# Design review: a minibinder for a DUF2383 protein

The target was a DUF2383 domain-containing protein from Gammaproteobacteria.

Target sequence: MSTVQSGHAIRELNQIIGIARDGHDIYARAVADDGTQDPQLNALMMRMAAAKMQVIDGVTRLVRDAGGQPARHRTLAGSLRGGFGRLGTVLGDAGIQYASESQAAEARLVRALEVAARDGALTAHARRTLNGMLLETRLGWDDMRQEVDDLRGRDA

Starting binder: MSKKKKKKAKKKVEKEIKRARRLLKRKLSVKEIREIRRQLAKDFVTIFDSEVFEPVYKEFKKFRRKASSNPEEAKKALREFIKSLEEIFKEAFK

Predicted structure:
């Protein structure tokens, strides 16, 4: 028997999906644009994209379990407009631009996960699932920042 | 958290710590030690809801930075991490 949750809870979960899609698209575009020019940066972007897909898939299941319709689109069409294109193909420039744009998206995701993990309108199962995603998101972002710093040190 | 939920969470935490300590008696690669640490941190934050998230996250980061390619040093760091989790656990039930 599925538990029907409030429209607020479904909207909150769908906001997480949208934010995670925004982050995924940053990393996926970076892979598409610069994938053959810096293999270490490309591998990092691929791992980050996969991590965002895990959040999207997991929260999609939570929305469906709650009886809602999962969000299918990112939150803002223009937010990924510039991406990293060819502008940041030099490792230092690319690393700075990816770190800057992705930091905002990851911070938004962390905040949305924190709010939802504390929201009494969600089931305990949903909140615990979101706490696990929150931990993985914060650790994954920490890893990305460290690897970008390491790449910058290599080129300094 | 209700008294019944706290008792159930306490049992789960104690079980996971005991299991981690048993695994530390085995020969482990550095990769396996890192996986045990990550899974233990994830178990804690999912068992306790949001109560322990920040201290567990901060301790995980501290001990990840102590990571070593030497398995014996990695085991030592994991033992220290487990002690830190036990202190976080004691504070959560104070």
């Amino acid at each position: 028997m599925s538990t029907v949750q409030s429209g607020h809870a479904i909207r909150e979960l769908n906001q997480i999906i949208g934010i995670a899609r925004d982050g995924h698209d940053i990393y996926a575009r970076a892979v598409a644009d610069d994938g053959t020019q810096d293999p270490q940066l490309n591998a990092l972007m691929m791992r980050m994209a996969a991590a965002k897909m895990q959040v999207i898939d997991g929260v999609t299941r939570l929305v469906r379990d709650a009886g809602g319709q999962p969000a299918r689109h990112r939150t803002l069409a223009g937010s990924l407009r510039g991406g990293f294109g060819r502008l940041g193909t030099v490792l230092g420039d690319a690393g700075i631009q990816y770190a800057s744009e992705s930091q905002a998206a990851e911070a938004r995701l962390v905040r949305a996960l924190e709010v939802a993990a504390r929201d009494g309108a969600l089931t305990a199962h949903a909140r615990r699932t979101l706490n696990g995603m929150l931990l993985e998101t914060r650790l994954g972002w920490d890893d990305m920042r460290q690897e970008v710093d390491d790449l910058r040190g290599r080129d300094a | 958290m209700s008294k019944k939920k706290k008792k159930k969470a306490k049992k789960k935490v104690e079980k996971e710590i005991k299991r981690a300590r048993r695994l530390l008696k085995r020969k482990l690669s550095v990769k396996e030690i890192r996986e045990i640490r990550r899974q233990l941190a994830k178990d804690f934050v999912t068992i306790f809801d949001s109560e322990v998230f920040e201290p567990v996250y901060k301790e995980f980061k501290k001990f990840r930075r102590k990571a070593s390619s030497n398995p014996e040093e990695a085991k030592k760091a994991l033992r220290e991490f487990i002690k830190s989790l036990e202190e976080i656990f004691k504070e959560a039930f104070k």

All structures and binding effects described here were computed rather than measured.

## Helix 3 and the preceding loop

Round 1 made the binder replacements A41L/T46E/Y57T. In helix 2, A41 grazed target L135 and T46 rested on target R128; in helix 3, Y57 lay across target L135, R138 and L139 and hydrogen-bonded to D142. Predicted affinity fell sharply relative to the starting design, the first parent. No reliable binding mode emerged. Losing the tyrosine's broad ring was a plausible cause, though not an isolated one.

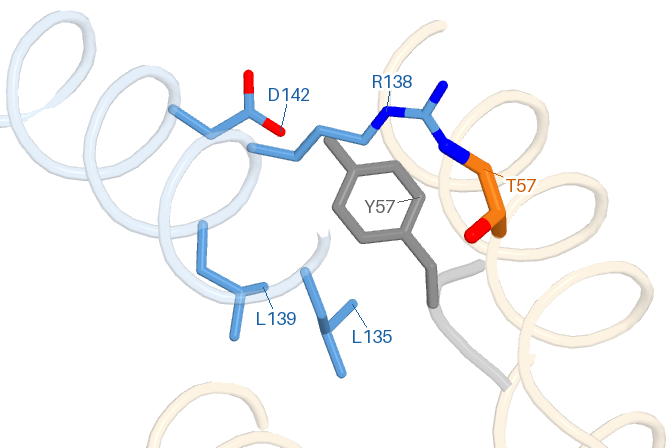
Y57T beside target L135, R138, L139 and D142, with the old side chain gray, the new one orange and target residues blue. Only one of the repeated predictions is pictured each time, with dashes for its possible hydrogen bonds; the text follows the consensus of the predictions, so the two can differ.

Round 2 tried D49N/F60Y. Loop residue D49 had a salt bridge to target R127 and a backbone hydrogen bond to N131, while F60 in helix 3 covered target L139. This binder was predicted to bind more weakly. Its placement was uncertain, but neutralizing the aspartate or bringing a hydroxyl near the leucine could explain the loss.

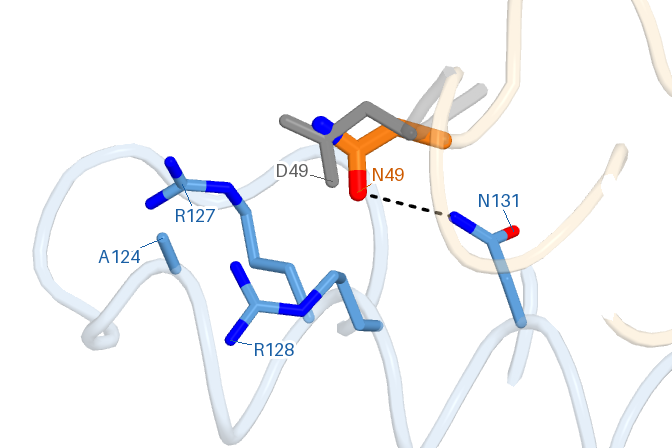
D49N near target R127, R128 and N131.

Round 3 combined A41Y/T46E/F60W, at positions touching target L135, R128 and L139, respectively. The modelled complex formed far less readily. With no dependable structure, crowding by the larger rings remained only a possibility.

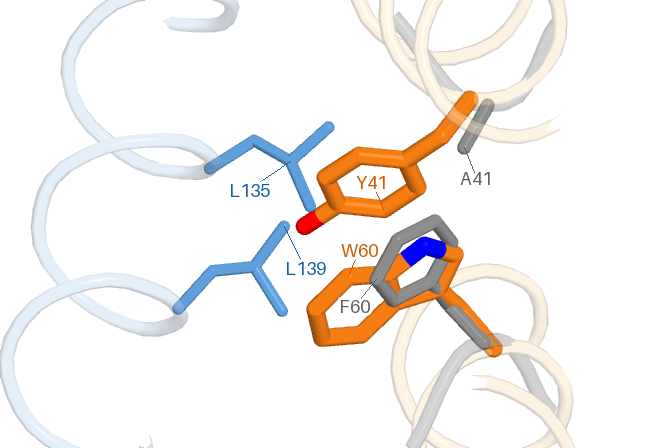
F60W and A41Y, laid onto the parent's pose, with target L135 and L139.

Round 4 introduced D49K/K61N, replacing the partners of target R127 and D142; K61 sat in helix 3. Computed affinity dropped steeply. The binder found no convincing position, perhaps because both salt bridges were forfeited and lysine would repel the target arginine.

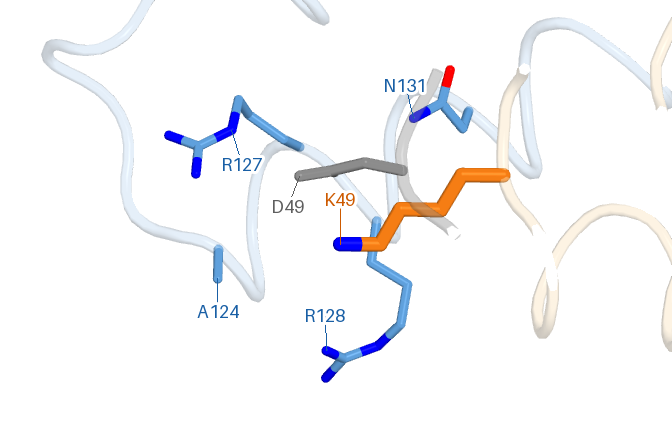
D49K near target R127, R128 and N131.

## Helix 2 and the face of helix 3

Round 5 altered helix 2 with E35D/T46E/F48G. Of these residues, only T46 had a steady contact, with target R128. The binder was expected to bind much more strongly, and it became the parent. E46 packed on target R128 and G132, D35 and G48 made no steady contact, and D49 lost its backbone bond to target N131. Glutamate might suit the nearby arginine, but T46E had also appeared in two heavy losses, and the contacts did not account for so large a gain.

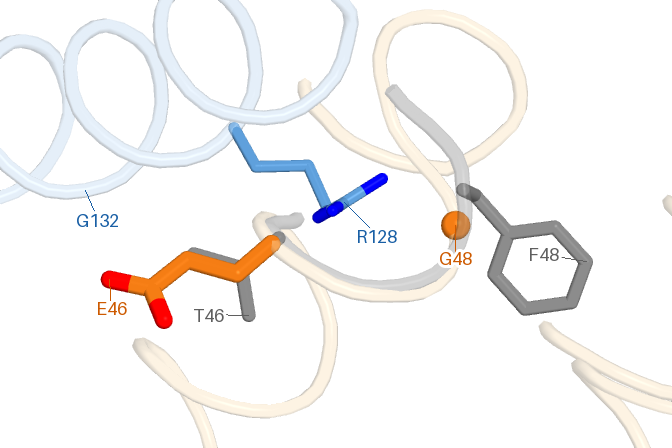
T46E and F48G with target R128 and G132.

Round 6 tested R38L/E46T/F53S. R38 in helix 2 packed on target E136 and L139 and salt-bridged E136; E46 touched target R128 and G132; F53 in helix 3 covered target L134, L135 and R138. The complex was predicted to form much less readily. L38 only skimmed the target, T46 kept just target R128, and S53 hydrogen-bonded to target R138. Binder K42 took up the bridge to E136, but E54 lost its bridge to R138. Reduced nonpolar packing probably contributed.

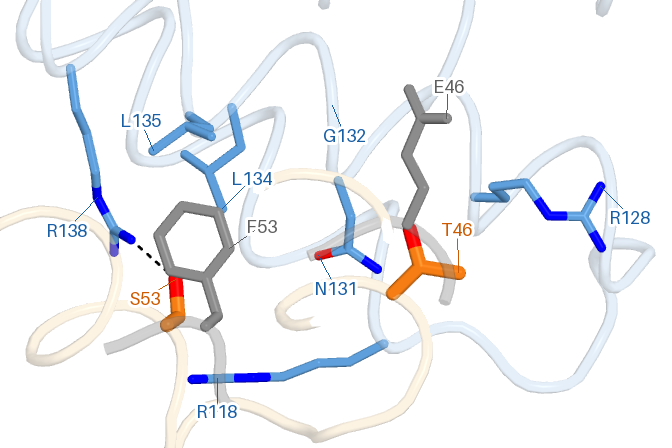
F53S and E46T with target R128, G132, L134, L135 and R138.

Round 7 made E46D/Y57F, shortening the residue against target R128 and G132 and removing the hydroxyl bonded to target D142. Predicted affinity fell far below the parent's. No trustworthy complex resulted, so either the acid's reach or the tyrosine's hydrogen bond may have mattered.

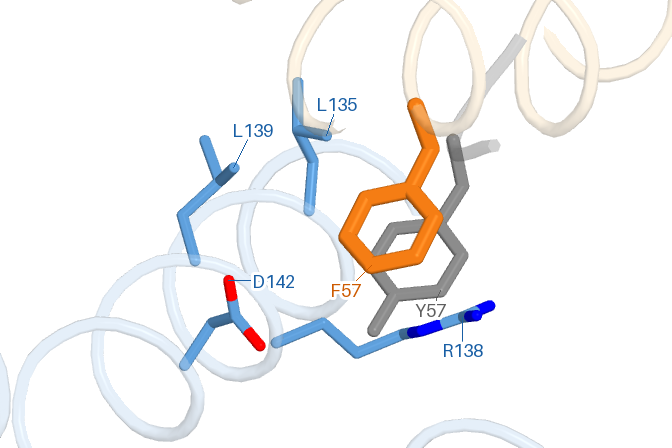
Y57F beside target L135, R138, L139 and D142.

Round 8 placed S50D/E54I early in helix 3. S50 touched target R118, and E54 salt-bridged target R138 while lying near the like-charged E114. Modelled binding was much weaker. The binder's position was unresolved; giving up the bridge to R138 was one possible reason.

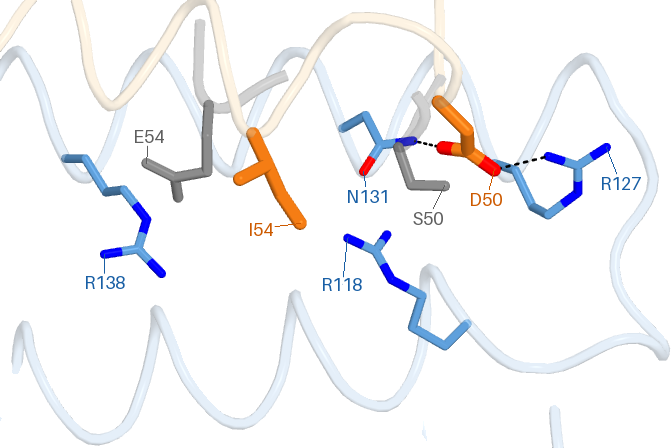
S50D and E54I with target R118, R127, N131 and R138.

Round 9 tried E46G/Y57H, again changing the contact with target R128 and G132 and the ring over target L135, R138 and L139. The computed complex formed far less readily. No firm arrangement appeared. Glycine can destabilize a helix, and histidine offers less surface and reach than tyrosine, so either could have hurt.

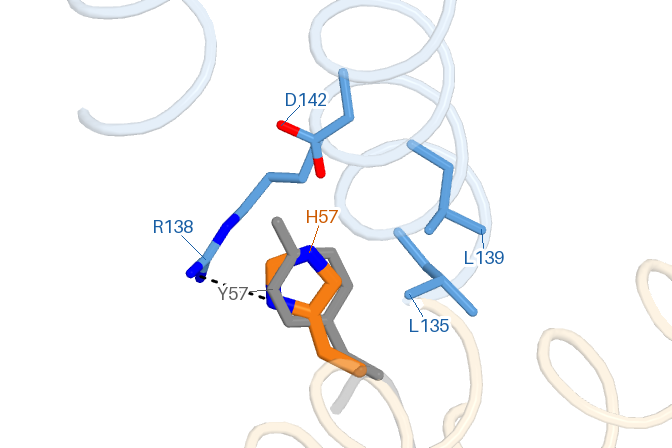
Y57H beside target L135, R138, L139 and D142.

Round 10 introduced L23I/F53A/F60G. L23 in helix 1 had no steady contact, whereas the phenylalanines covered target L134, L135, R138 and L139. Expected affinity fell sharply. The prediction settled on no clear complex, plausibly because so much hydrophobic surface had gone.

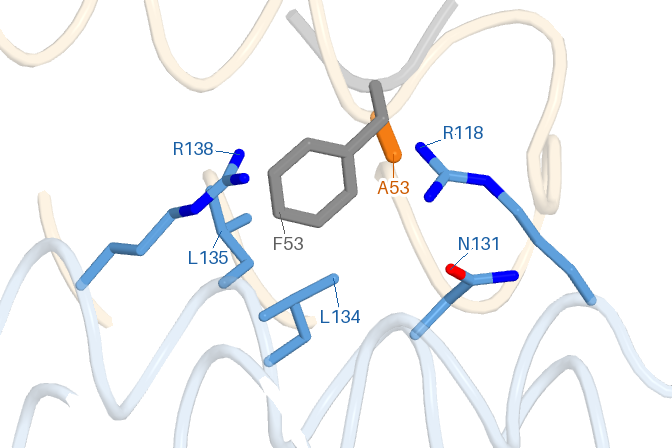
F53A with target L134, L135 and R138.

## Position 53 and the flanking charges

Round 11 combined R38I/S50D/F53L/S68R. R38 engaged target E136 and L139, S50 touched target R118, F53 covered target L134, L135 and R138, and S68, late in helix 3, had no steady partner. This binder was predicted to bind more strongly and became the parent.

R68 formed salt bridges to target E147 and D150, and L53 packed on target N131 and L134. I38 brushed target E136, which binder K42 now bridged, and D50 lightly touched target R127 and N131. Binder R34 met target R47, while E46 lost its packing. The added charge pairs offered a likely explanation, although no replacement was tested alone.

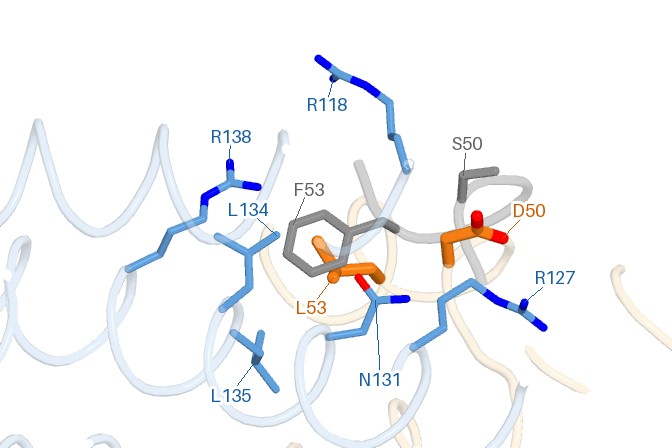
F53L and S50D with target R127, N131, L134, L135 and R138.

Round 12 made R34K/A41G/L53M. R34 in helix 2 lay against target R47 despite their like charges, A41 grazed target L135, and L53 touched target N131 and L134. The modelled complex formed much less readily. K34 kept the repulsion without the packing, G41 still grazed L135, and M53 shifted to target L134 and L135. Binder D49 left target R128, and R68 lost its bridge to target E147, suggesting a disturbance across the interface.

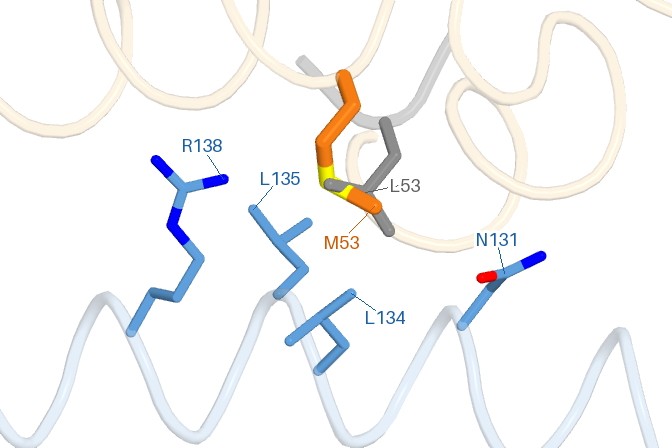
L53M with target N131, L134, L135 and R138.

## The outer helices and the start of helix 2

Round 13 tested L78A/E87K in helix 4, where neither residue had a steady target contact. Predicted affinity stayed about level, and the parent was retained. The new residues also stayed off the target, which probably explained the indifference, although binder R34 traded its packing on target R47 for a bridge to D143.

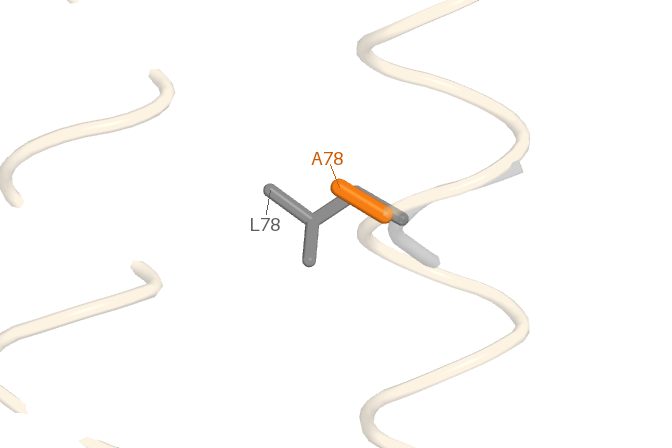
L78A, with no target residue close enough to draw.

Round 14 introduced K5E/K31L in helices 1 and 2; neither lysine steadily touched the target. The binder was expected to bind more strongly, and both replacements were carried forward. E5 stayed clear, but L31 packed on target R47, which binder D35 now packed on and salt-bridged. Binder R34 bridged target D143, and L53 lost target L134. Exchanging a positive charge for a nonpolar side chain likely suited the arginine, though K5E may have contributed.

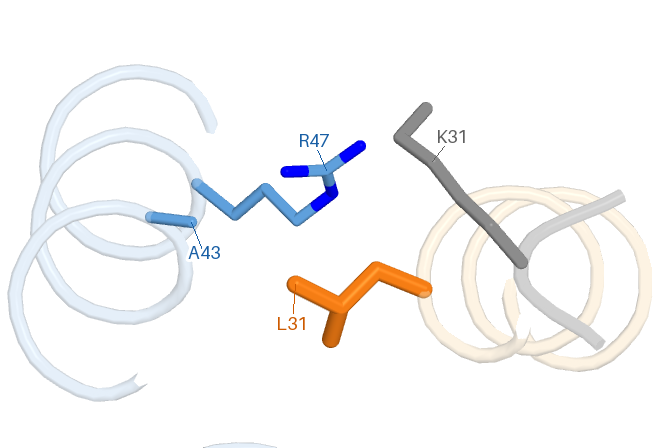
K31L with target A43 and R47.

## Along helix 3

Round 15 tried K61M/R64Y. K61 salt-bridged target D142, while R64 only skimmed target D142, D143 and Q146. The complex was computed to form far less readily. M61 packed on D142, Y64 hydrogen-bonded to D143, and binder R65 bonded to Q146, but L31 and D35 lost their packing on target R47. Neutral contacts apparently substituted poorly for positive charge beside this acidic patch.

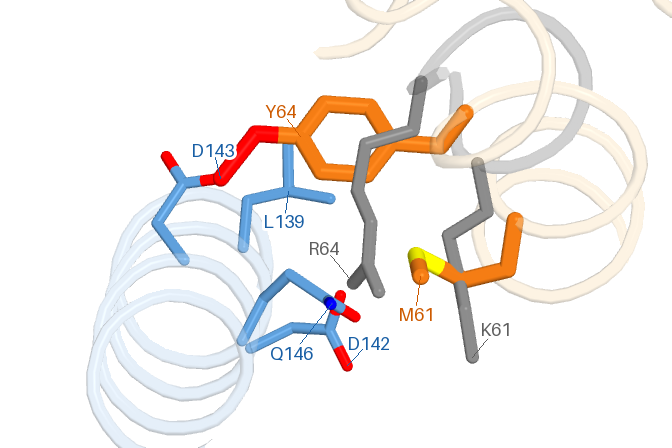
R64Y and K61M with target L139, D142, D143 and Q146.

Round 16 made G48S/L53F/F89I. L53 touched target N131; G48 and helix 4's F89 had no steady contacts. Predicted affinity fell far below the parent's. F53 regained target L134, L135 and R138, S48 brushed target R128, and I89 stayed away. However, binder D49 lost target R127 and R128, and V45 lost target G132. Serine or the larger ring may have displaced the loop, or F89I may have affected the fold.

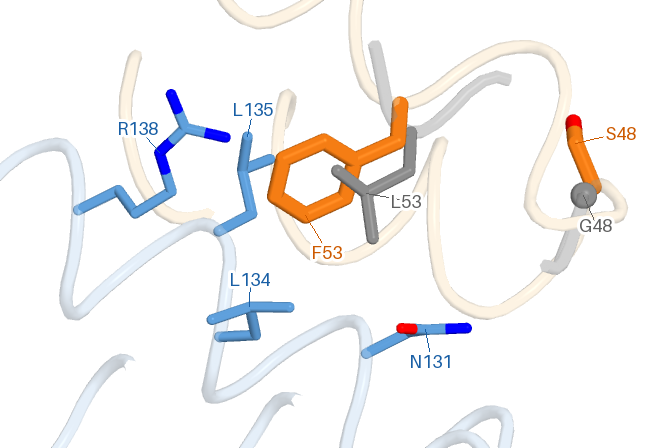
L53F and G48S with target N131, L134, L135 and R138.

## What the target wants

The best design came from round 14. It carried K5E/K31L/E35D/R38I/T46E/F48G/S50D/F53L/S68R and was predicted, with a confidently modelled interface, to bind far more strongly than the start.

Final binder: MSKKEKKKAKKKVEKEIKRARRLLKRKLSVLEIRDIRIQLAKDFVEIGDDEVLEPVYKEFKKFRRKARSNPEEAKKALREFIKSLEEIFKEAFK

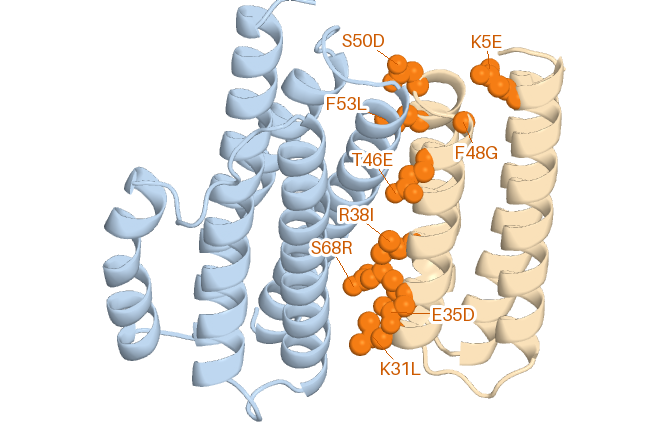
The final complex, with the target pale blue, the binder pale orange and side chains differing from the start as orange spheres.

The predictions favored a hydrophobic center, with binder V45, V56, Y57 and F60 covering target L135 and L139, and Y57 also hydrogen-bonding to target D142. At position 53 they leaned toward leucine, which packed on target N131.

Around that center, they favored complementary charge. Binder D49 and D50 paired with target R127, E54 with R138, and D35 with R47, where nonpolar L31 also packed. Among the binder's basic residues, K42 paired with target E136, K61 with D142, R34 with D143, and R68 with E147 and D150. Binder E46 reached target R128 through a backbone hydrogen bond.

The predictions argued against replacing binder Y57 or F60, putting very small residues at 53, or removing the charges at 49, 54 and 61. Every round changed several residues, so these preferences remain inferences from combinations.